The binder covers a helical surface of tRNA-(MS[2]IO[6]A)-hydroxylase from Flavobacteriaceae, where phenylalanine, leucine, methionine and alanine side chains lie among polar and charged ones. All structures and binding outcomes here are computed predictions, not laboratory measurements.

Target sequence: MLGLQFETETSWVDVAKSGLQQLLTDHAFAEQKAASNAVSIIINYSEETELVKDMSDIAIEEMEHFRMVHNLMVERGMVLGQATKNDYALQLQGFFPKTQDRTEALVHRLLVAALIEARSCERFKVFSDNMEDEQLSQFYKDLMISEANHYTLFLGYARKYMDKDIVNHKWGDLLAFEALMMKNRGTSAKVHG

Starting minibinder, 85 residues: QKLAPRQRRIFEGYVKLLLGDYADGGKITKEELYDKAREGFELLLENVEAPASELNEDNMISLEELMDKVDVEVAATEAAMAAAQ

Computed backbone of the complex, before any changes:
């Protein structure tokens, strides 16, 4: 799905369902962190007019998703928990070497963002498909489309800023690293856990 | 069995991740780090294609050679952990 090289096992769904408040808390803050990343791109690449326009739209949409998740929690009598470190995102960011080339740094950020969206999309599908709760199933099914659209946008910008063959090589390496990382980590009630 | 340069780059990124987990309050033990590194080597051989241009024996590296390098990285990590106390 979306070129991912690791398939989420249904055992993750069981863990996520058992820790639903933890999952929804993590999901809400994952949306907020995605919005913060879009804002950071705006701040650091303000000269890129079309990128800034699209990152503004993403930041707004991600905060709307945060609110939707929080509203769902409130409807179910749940209180938003504390934000935790996003180890998944940090580990992906650490894969690429540090670079002084601003364009290369942007491409690396865009590729990491694209992969985060792709994994979220795949996780939302697995959760939606294995959920008896019809409200949750439909909720996550609707969010899949947004995650896939964001994935396409981020990957498209990476290929705009750098030679497509170089980007595709970097992308393939990142996908393989993510699969290896996912195979060797524990299972938790987090969107990327 | 040997890794091509592409597979080696991914392996080295993965070892960096394992070293971080090892150094972070013992999220994994040293034994777990070595086991996961060996497993990562096998997964890369099985699941990551090497470009034909990289299949030169002189550019490839064995598990034994890589694990020797992991040993050096572990020792450096342990020295850094001790200095921070």
């Amino acid at each position: 799905m979306l070129g991912l090289q690791f398939e989420t096992e249904t055992s993750w769904v069981d863990v996520a369902k058992s820790g639903l408040q933890q999952l929804l808390t993590d999901h809400a803050f994952a949306e907020q962190k995605a919005a913060s990343n879009a804002v950071s791109i705006i701040i650091n690449y303000s000269e890129e007019t079309e990128l800034v326009k699209d990152m503004s739209d993403i930041a707004i949409e991600e905060m709307e998703h945060f609110r939707m998740v929080h509203n769902l929690m409130v409807e179910r009598g749940m209180v938003l928990g504390q934000a935790t470190k996003n180890d998944y995102a940090l580990q992906l960011q650490g894969f690429f070497p540090k670079t002084q080339d601003r364009t290369e740094a942007l491409v690396h950020r865009l590729l990491v963002a694209a992969l985060i969206e792709a994994r979220s999309c795949e996780r939302f599908k697995v959760f939606s498909d294995n959920m008896e709760d019809e409200q949750l199933s439909q909720f996550y099914k609707d969010l899949m489309i947004s995650e896939a659209n964001h994935y396409t946008l981020f990957l498209g910008y990476a290929r705009k800023y750098m030679d497509k063959d170089i980007v595709n090589h970097k992308w393939g390496d990142l996908l393989a690293f993510e699969a290896l990382m996912m195979k060797n980590r524990g299972t938790s009630a987090k969107v990327h856990g | 069995q040997k890794l091509a340069p592409r597979q080696r780059r991914i392996f080295e990124g993965y070892v960096k991740l394992l070293l971080g987990d090892y150094a972070d309050g013992g999220k994994i033990t040293k034994e777990e780090l070595y086991d996961k590194a060996r497993e990562g080597f096998e997964l890369l051989l099985e699941n990551v294609e090497a470009p034909a241009s990289e299949l030169n024996e002189d550019n490839m590296i064995s598990l034994e050679e890589l694990m020797d390098k992991v040993d050096v990285e572990v020792a450096a990590t342990e020295a850094a952990m001790a200095a921070a106390q």

Each trial mutates the best design so far, called the incumbent, and is judged against it.

What happens to binding with G40Y, which replaces a glycine in the binder's second helix that grazes target Leu180? Predicted binding gets weaker, and the starting design stays. The variant cannot be placed reliably on the target, so its contacts are unknown; there may be too little room for a ring.

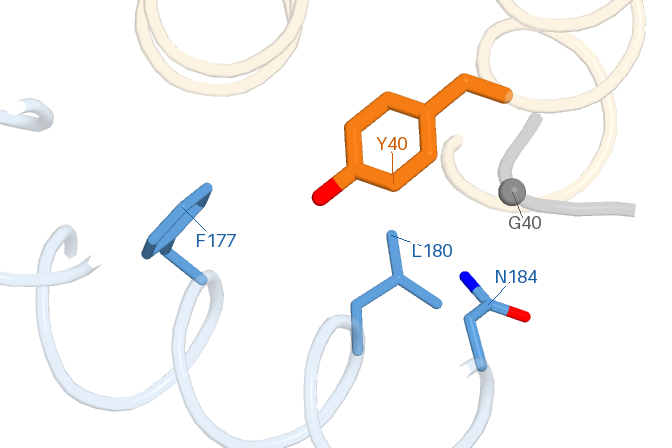
G40Y near target Phe177, Leu180 and Asn184, with the old side chain gray, the new one orange and target residues blue. Each close-up shows one of several predicted models, with close polar atoms joined by dashes; the text counts only contacts that most of the models share.

Is G13N worth pursuing, at a first-helix glycine that lightly touches target Phe177? Not for predicted binding, which is about unchanged, so it is dropped. Asn13 rests against target Phe95 and Phe177, and binder Lys36 gains a hydrogen bond to target Asn184. Binder Lys16 loses its bond to the backbone of target Gly94, perhaps cancelling these gains.

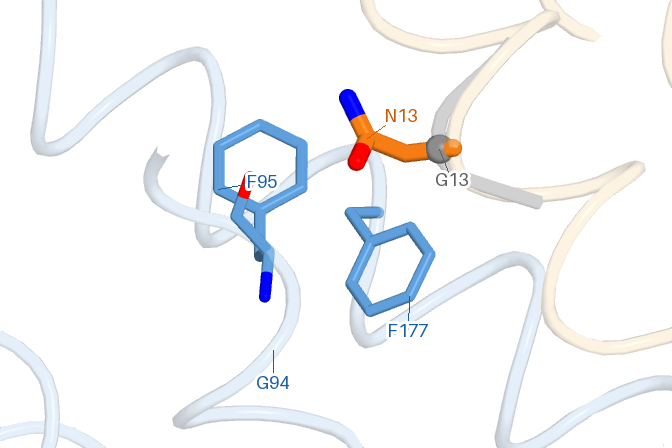
G13N beside target Gly94, Phe95 and Phe177.

Is D21Y a favorable change for a first-helix aspartate that just reaches target Gln91? It is predicted to be neutral and is not kept. The tyrosine only brushes target Gln91, Asn184 and Arg185, probably burying too little surface to matter.

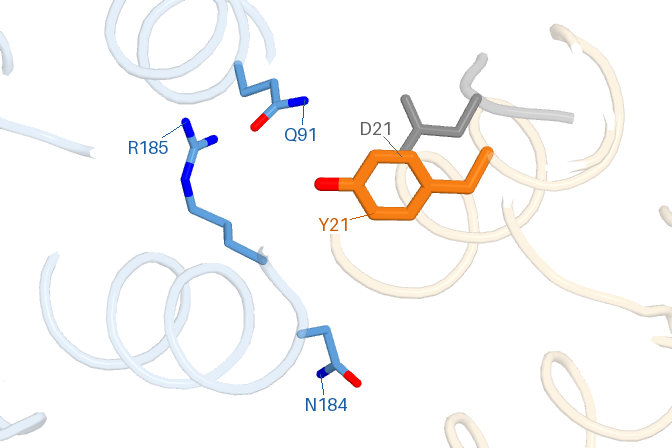
D21Y with target Gln91, Asn184 and Arg185.

Binder Arg9, in the first helix, hydrogen-bonds to target His169 and forms a salt bridge with target Asp173, while second-helix Asn47 has no stable partner. How would R9L with N47V change engagement? The pair weakens modelled engagement and is discarded. No dependable bound arrangement emerges. Losing the salt bridge is a plausible cause, but the two mutations cannot be separated.

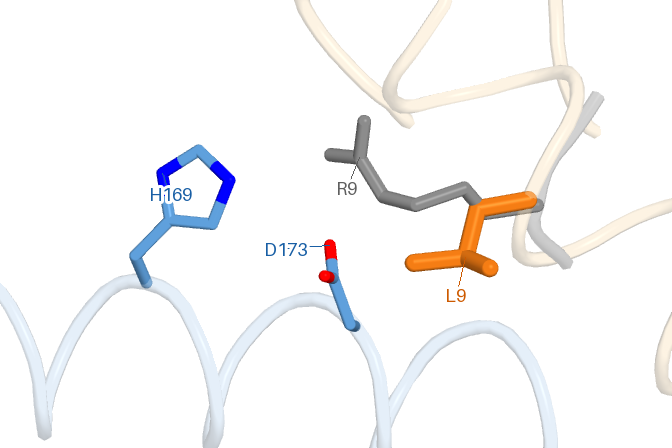
R9L with target His169 and Asp173.

What happens if the binder's unengaged Asn47 is changed alone, by N47Y? Very little, in the prediction, and the incumbent stands. The ring merely skims target Lys183, apparently too lightly to help.

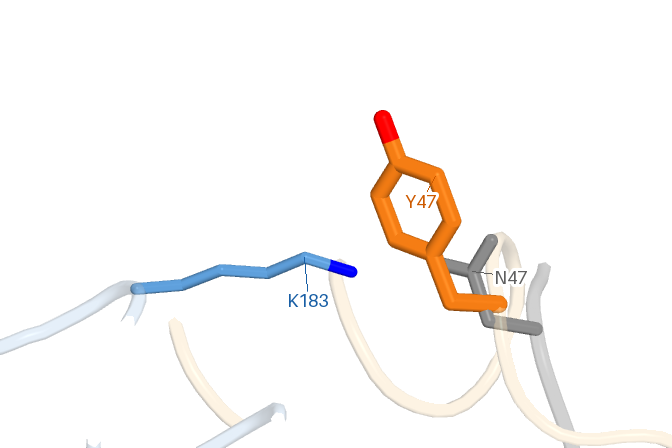
N47Y near target Lys183.

Is L43Y worth pursuing, given that this second-helix leucine lies against target Leu180 and Lys183? Yes, it is predicted to bind better and becomes the incumbent. Tyr43 keeps the same partners. Its ring may cover Leu180 and the lysine's hydrocarbon stem more fully, with the hydroxyl suiting the polar surroundings of the charged tip.

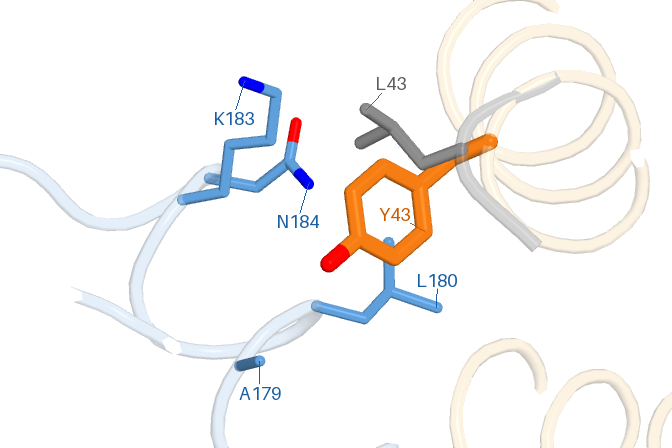
L43Y with target Ala179, Leu180, Lys183 and Asn184.

Could L17V be favorable, shortening a first-helix leucine that sits against target Gln91 and Met181? Yes, predicted binding improves greatly, and Val17 joins Tyr43 in the incumbent. Valine nestles against target Gln91 and Phe177. A compact nonpolar side chain may let the helix settle more snugly.

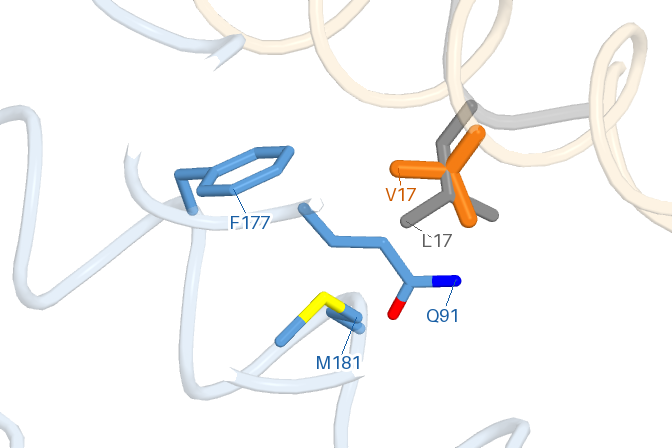
L17V among target Gln91, Phe177 and Met181.

How would G40R change engagement, at the binder glycine that grazes target Leu180? It sharply weakens predicted engagement, so glycine stays. As with tyrosine, no trustworthy placement results. Two chemically different large residues both fare poorly, which suggests a shortage of space.

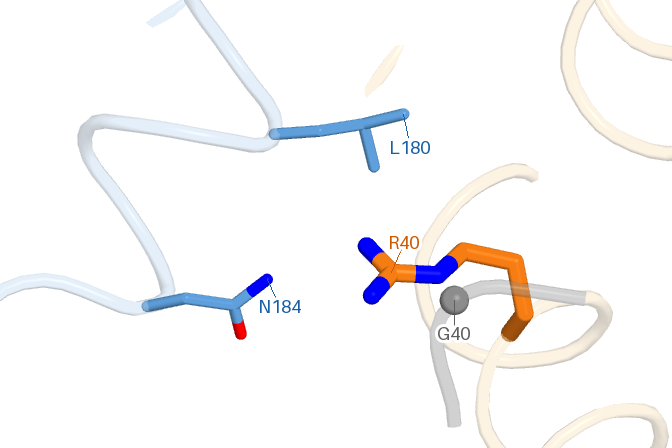
G40R near target Leu180 and Asn184.

What happens with V17H, replacing the binder valine that meets target Gln91 and Phe177? Computed binding gets much weaker, and valine is retained. Histidine hydrogen-bonds to Gln91 and contacts target Met181, but no longer Phe177, while binder Ile10 loses touch with target Phe95. The larger polar ring probably disturbs more packing than its hydrogen bond repays.

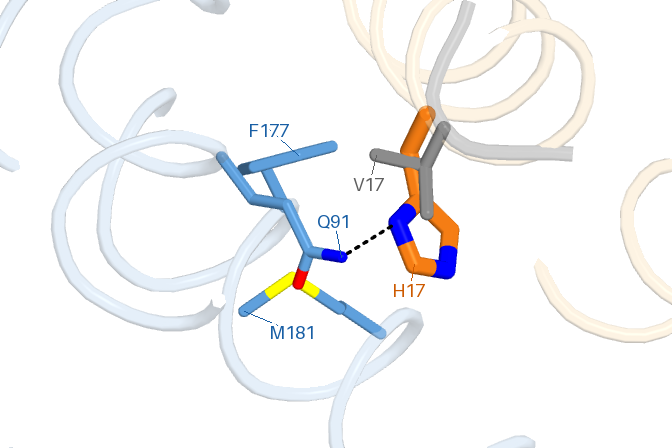
V17H among target Gln91, Phe177 and Met181.

Is E46K with D68K worth pursuing, when neither Glu46 in the binder's second helix nor Asp68 in its third holds a lasting target contact? Yes, the variant is predicted to bind better, and both mutations enter the incumbent. Neither lysine engages the target steadily, so contacts do not explain the gain. The more positive overall charge might contribute, but neither mutation can be credited alone.

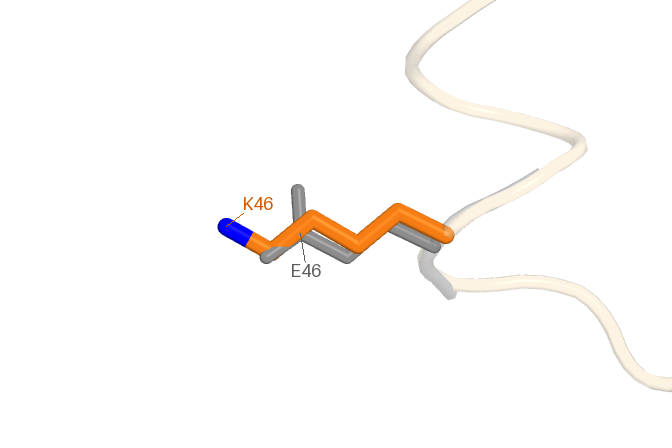
E46K, with no target residue close enough to draw.

Is Y43F favorable, removing the hydroxyl from the binder tyrosine that lies on target Leu180 and Lys183? No, it is strongly unfavorable in the prediction, and tyrosine stays. Phenylalanine contacts target Ala179 and Leu180 but lets go of Lys183. The hydroxyl may help hold the ring toward the lysine, although no hydrogen bond between them is modelled.

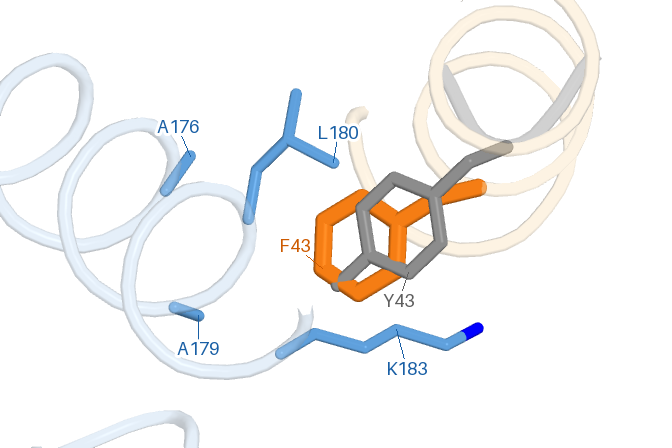
Y43F with target Ala176, Ala179, Leu180 and Lys183.

How would V17N change engagement, with the incumbent's valine now touching target Gln91, Phe177 and Met181? It weakens modelled engagement and is set aside. Asparagine keeps only Gln91. It is close to valine in size, so the loss suggests that this spot needs nonpolar character as well as compactness.

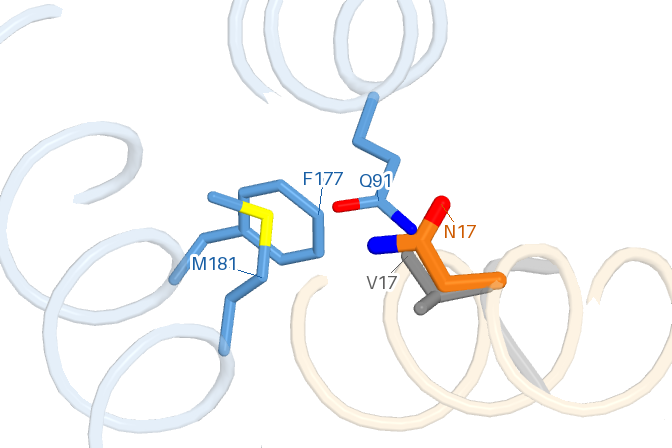
V17N among target Gln91, Phe177 and Met181.

What happens with E49A, at a binder loop glutamate that has no consistent target partner? Predicted binding is roughly unchanged, and the incumbent remains. Alanine is equally unengaged. A salt bridge appears between binder Asp24 and target Lys85 without evident benefit, perhaps because water competes well for exposed charges.

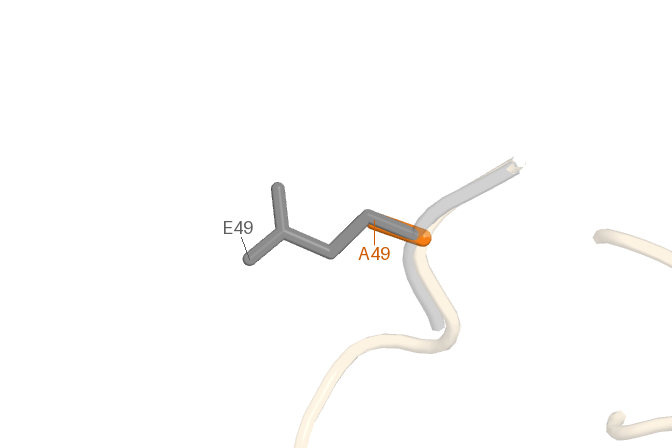
E49A, with no target residue near enough to show.

In the binder, first-helix Lys16 hydrogen-bonds to the backbone of target Gly94, and Tyr43 covers target Leu180 and Lys183. Is K16N with Y43Q worth pursuing? No, it is expected to bind worse, and neither mutation is kept. Gln43 retains both partners, but Asn16 has no steady one. Binder Tyr14 loses its hydrogen bond to target Asn184, while binder Lys36 gains one to that residue's backbone. The cost could come from the lost bonds, the missing ring or both.

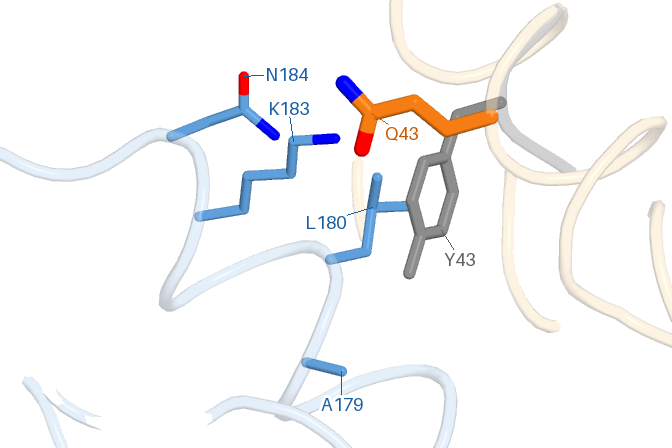
Y43Q with target Ala179, Leu180, Lys183 and Asn184.

Would Y43V be favorable, putting a short branched residue where the binder's tyrosine spans target Leu180 and Lys183? No, predicted binding falls steeply, and the incumbent holds. Valine reaches only Leu180. Binder Arg6 also loses its hydrogen bond to the backbone of target Gly172, and binder Val48 parts from target Ala176. Valine seems too short, and the effect may spread along the interface.

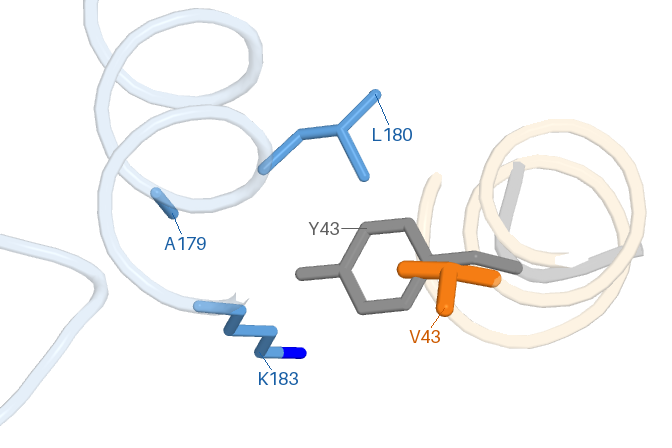
Y43V with target Ala179, Leu180 and Lys183.

Binder Tyr43 rests on target Leu180 and Lys183, and its neighbor Leu44 shares Leu180. How would Y43W with L44S change engagement? Computed engagement is about unchanged, so the pair is not adopted. Tryptophan covers target Ala179, Leu180 and Lys183, while serine makes no lasting contact. Binder Ile10 gains contact with target Asp173, but the binder loses the Tyr14 bond to target Asn184 and the Val48 contact with target Ala176. The broad ring may offset the missing leucine, though neither mutation is tested alone.

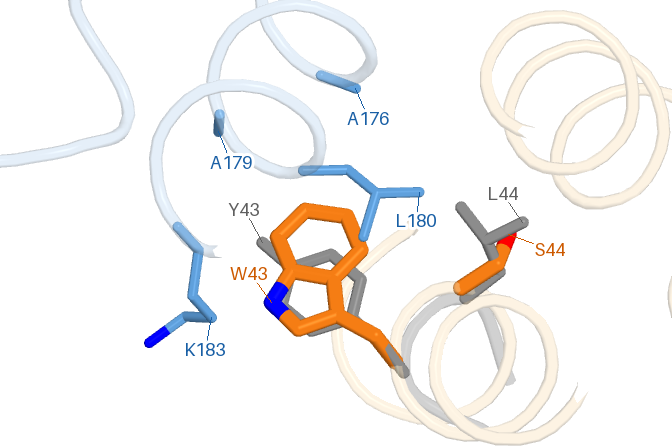
Y43W and L44S with target Ala176, Ala179, Leu180 and Lys183.

What happens with Y43I, again replacing the binder tyrosine over target Leu180 and Lys183? Predicted binding gets far weaker, and tyrosine is retained. Isoleucine touches only Leu180, and binder Val48 separates from target Ala176. As with phenylalanine and valine, a large drop accompanies the loss of Lys183, suggesting that hydrophobicity alone is insufficient here.

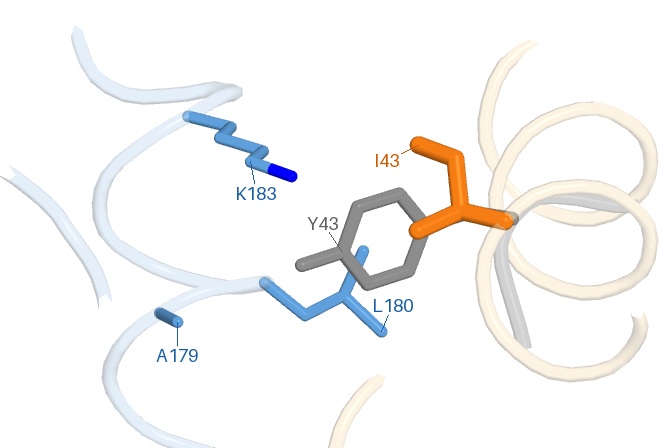
Y43I with target Ala179, Leu180 and Lys183.

The best design overall carries L17V, L43Y, E46K and D68K. It is predicted to bind far better than the start, with a confidently modelled interface.

Its sequence: QKLAPRQRRIFEGYVKVLLGDYADGGKITKEELYDKAREGFEYLLKNVEAPASELNEDNMISLEELMKKVDVEVAATEAAMAAAQ

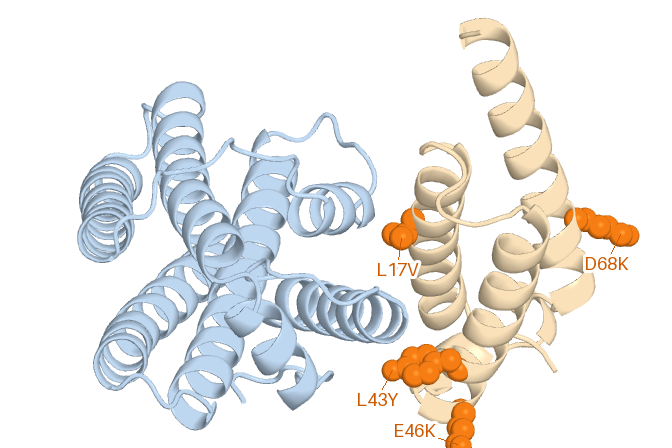
The whole final complex, with the target pale blue, the binder pale orange and side chains that differ from the start as orange spheres.

The predictions favor a binder that covers the target's nonpolar patch with closely fitted side chains. On the binder's first helix, Ile10 lies against target Phe95, Ala176 and Phe177, while Tyr14 covers target Leu180 and hydrogen-bonds to target Asn184. Position 17 does best with compact, nonpolar valine against target Gln91, Phe177 and Met181. On the second helix, position 43 favors a large ring bearing a polar group and spanning target Leu180 and Lys183: tyrosine, or possibly tryptophan. Binder Leu44 and Val48 extend the packing to target Leu180 and Ala176, respectively.

Around this core, binder Arg6 and Arg9 pair with target Asp173, binder Lys27 pairs with target Asp87, and binder Lys16 bonds to the backbone of target Gly94, although none is tested singly. Lysines at binder positions 46 and 68 are favored as a pair. The predictions argue against bulk at binder position 40, larger or polar residues at 17, and purely nonpolar replacements for Tyr43, and they show no reward for added rings that merely brush the target.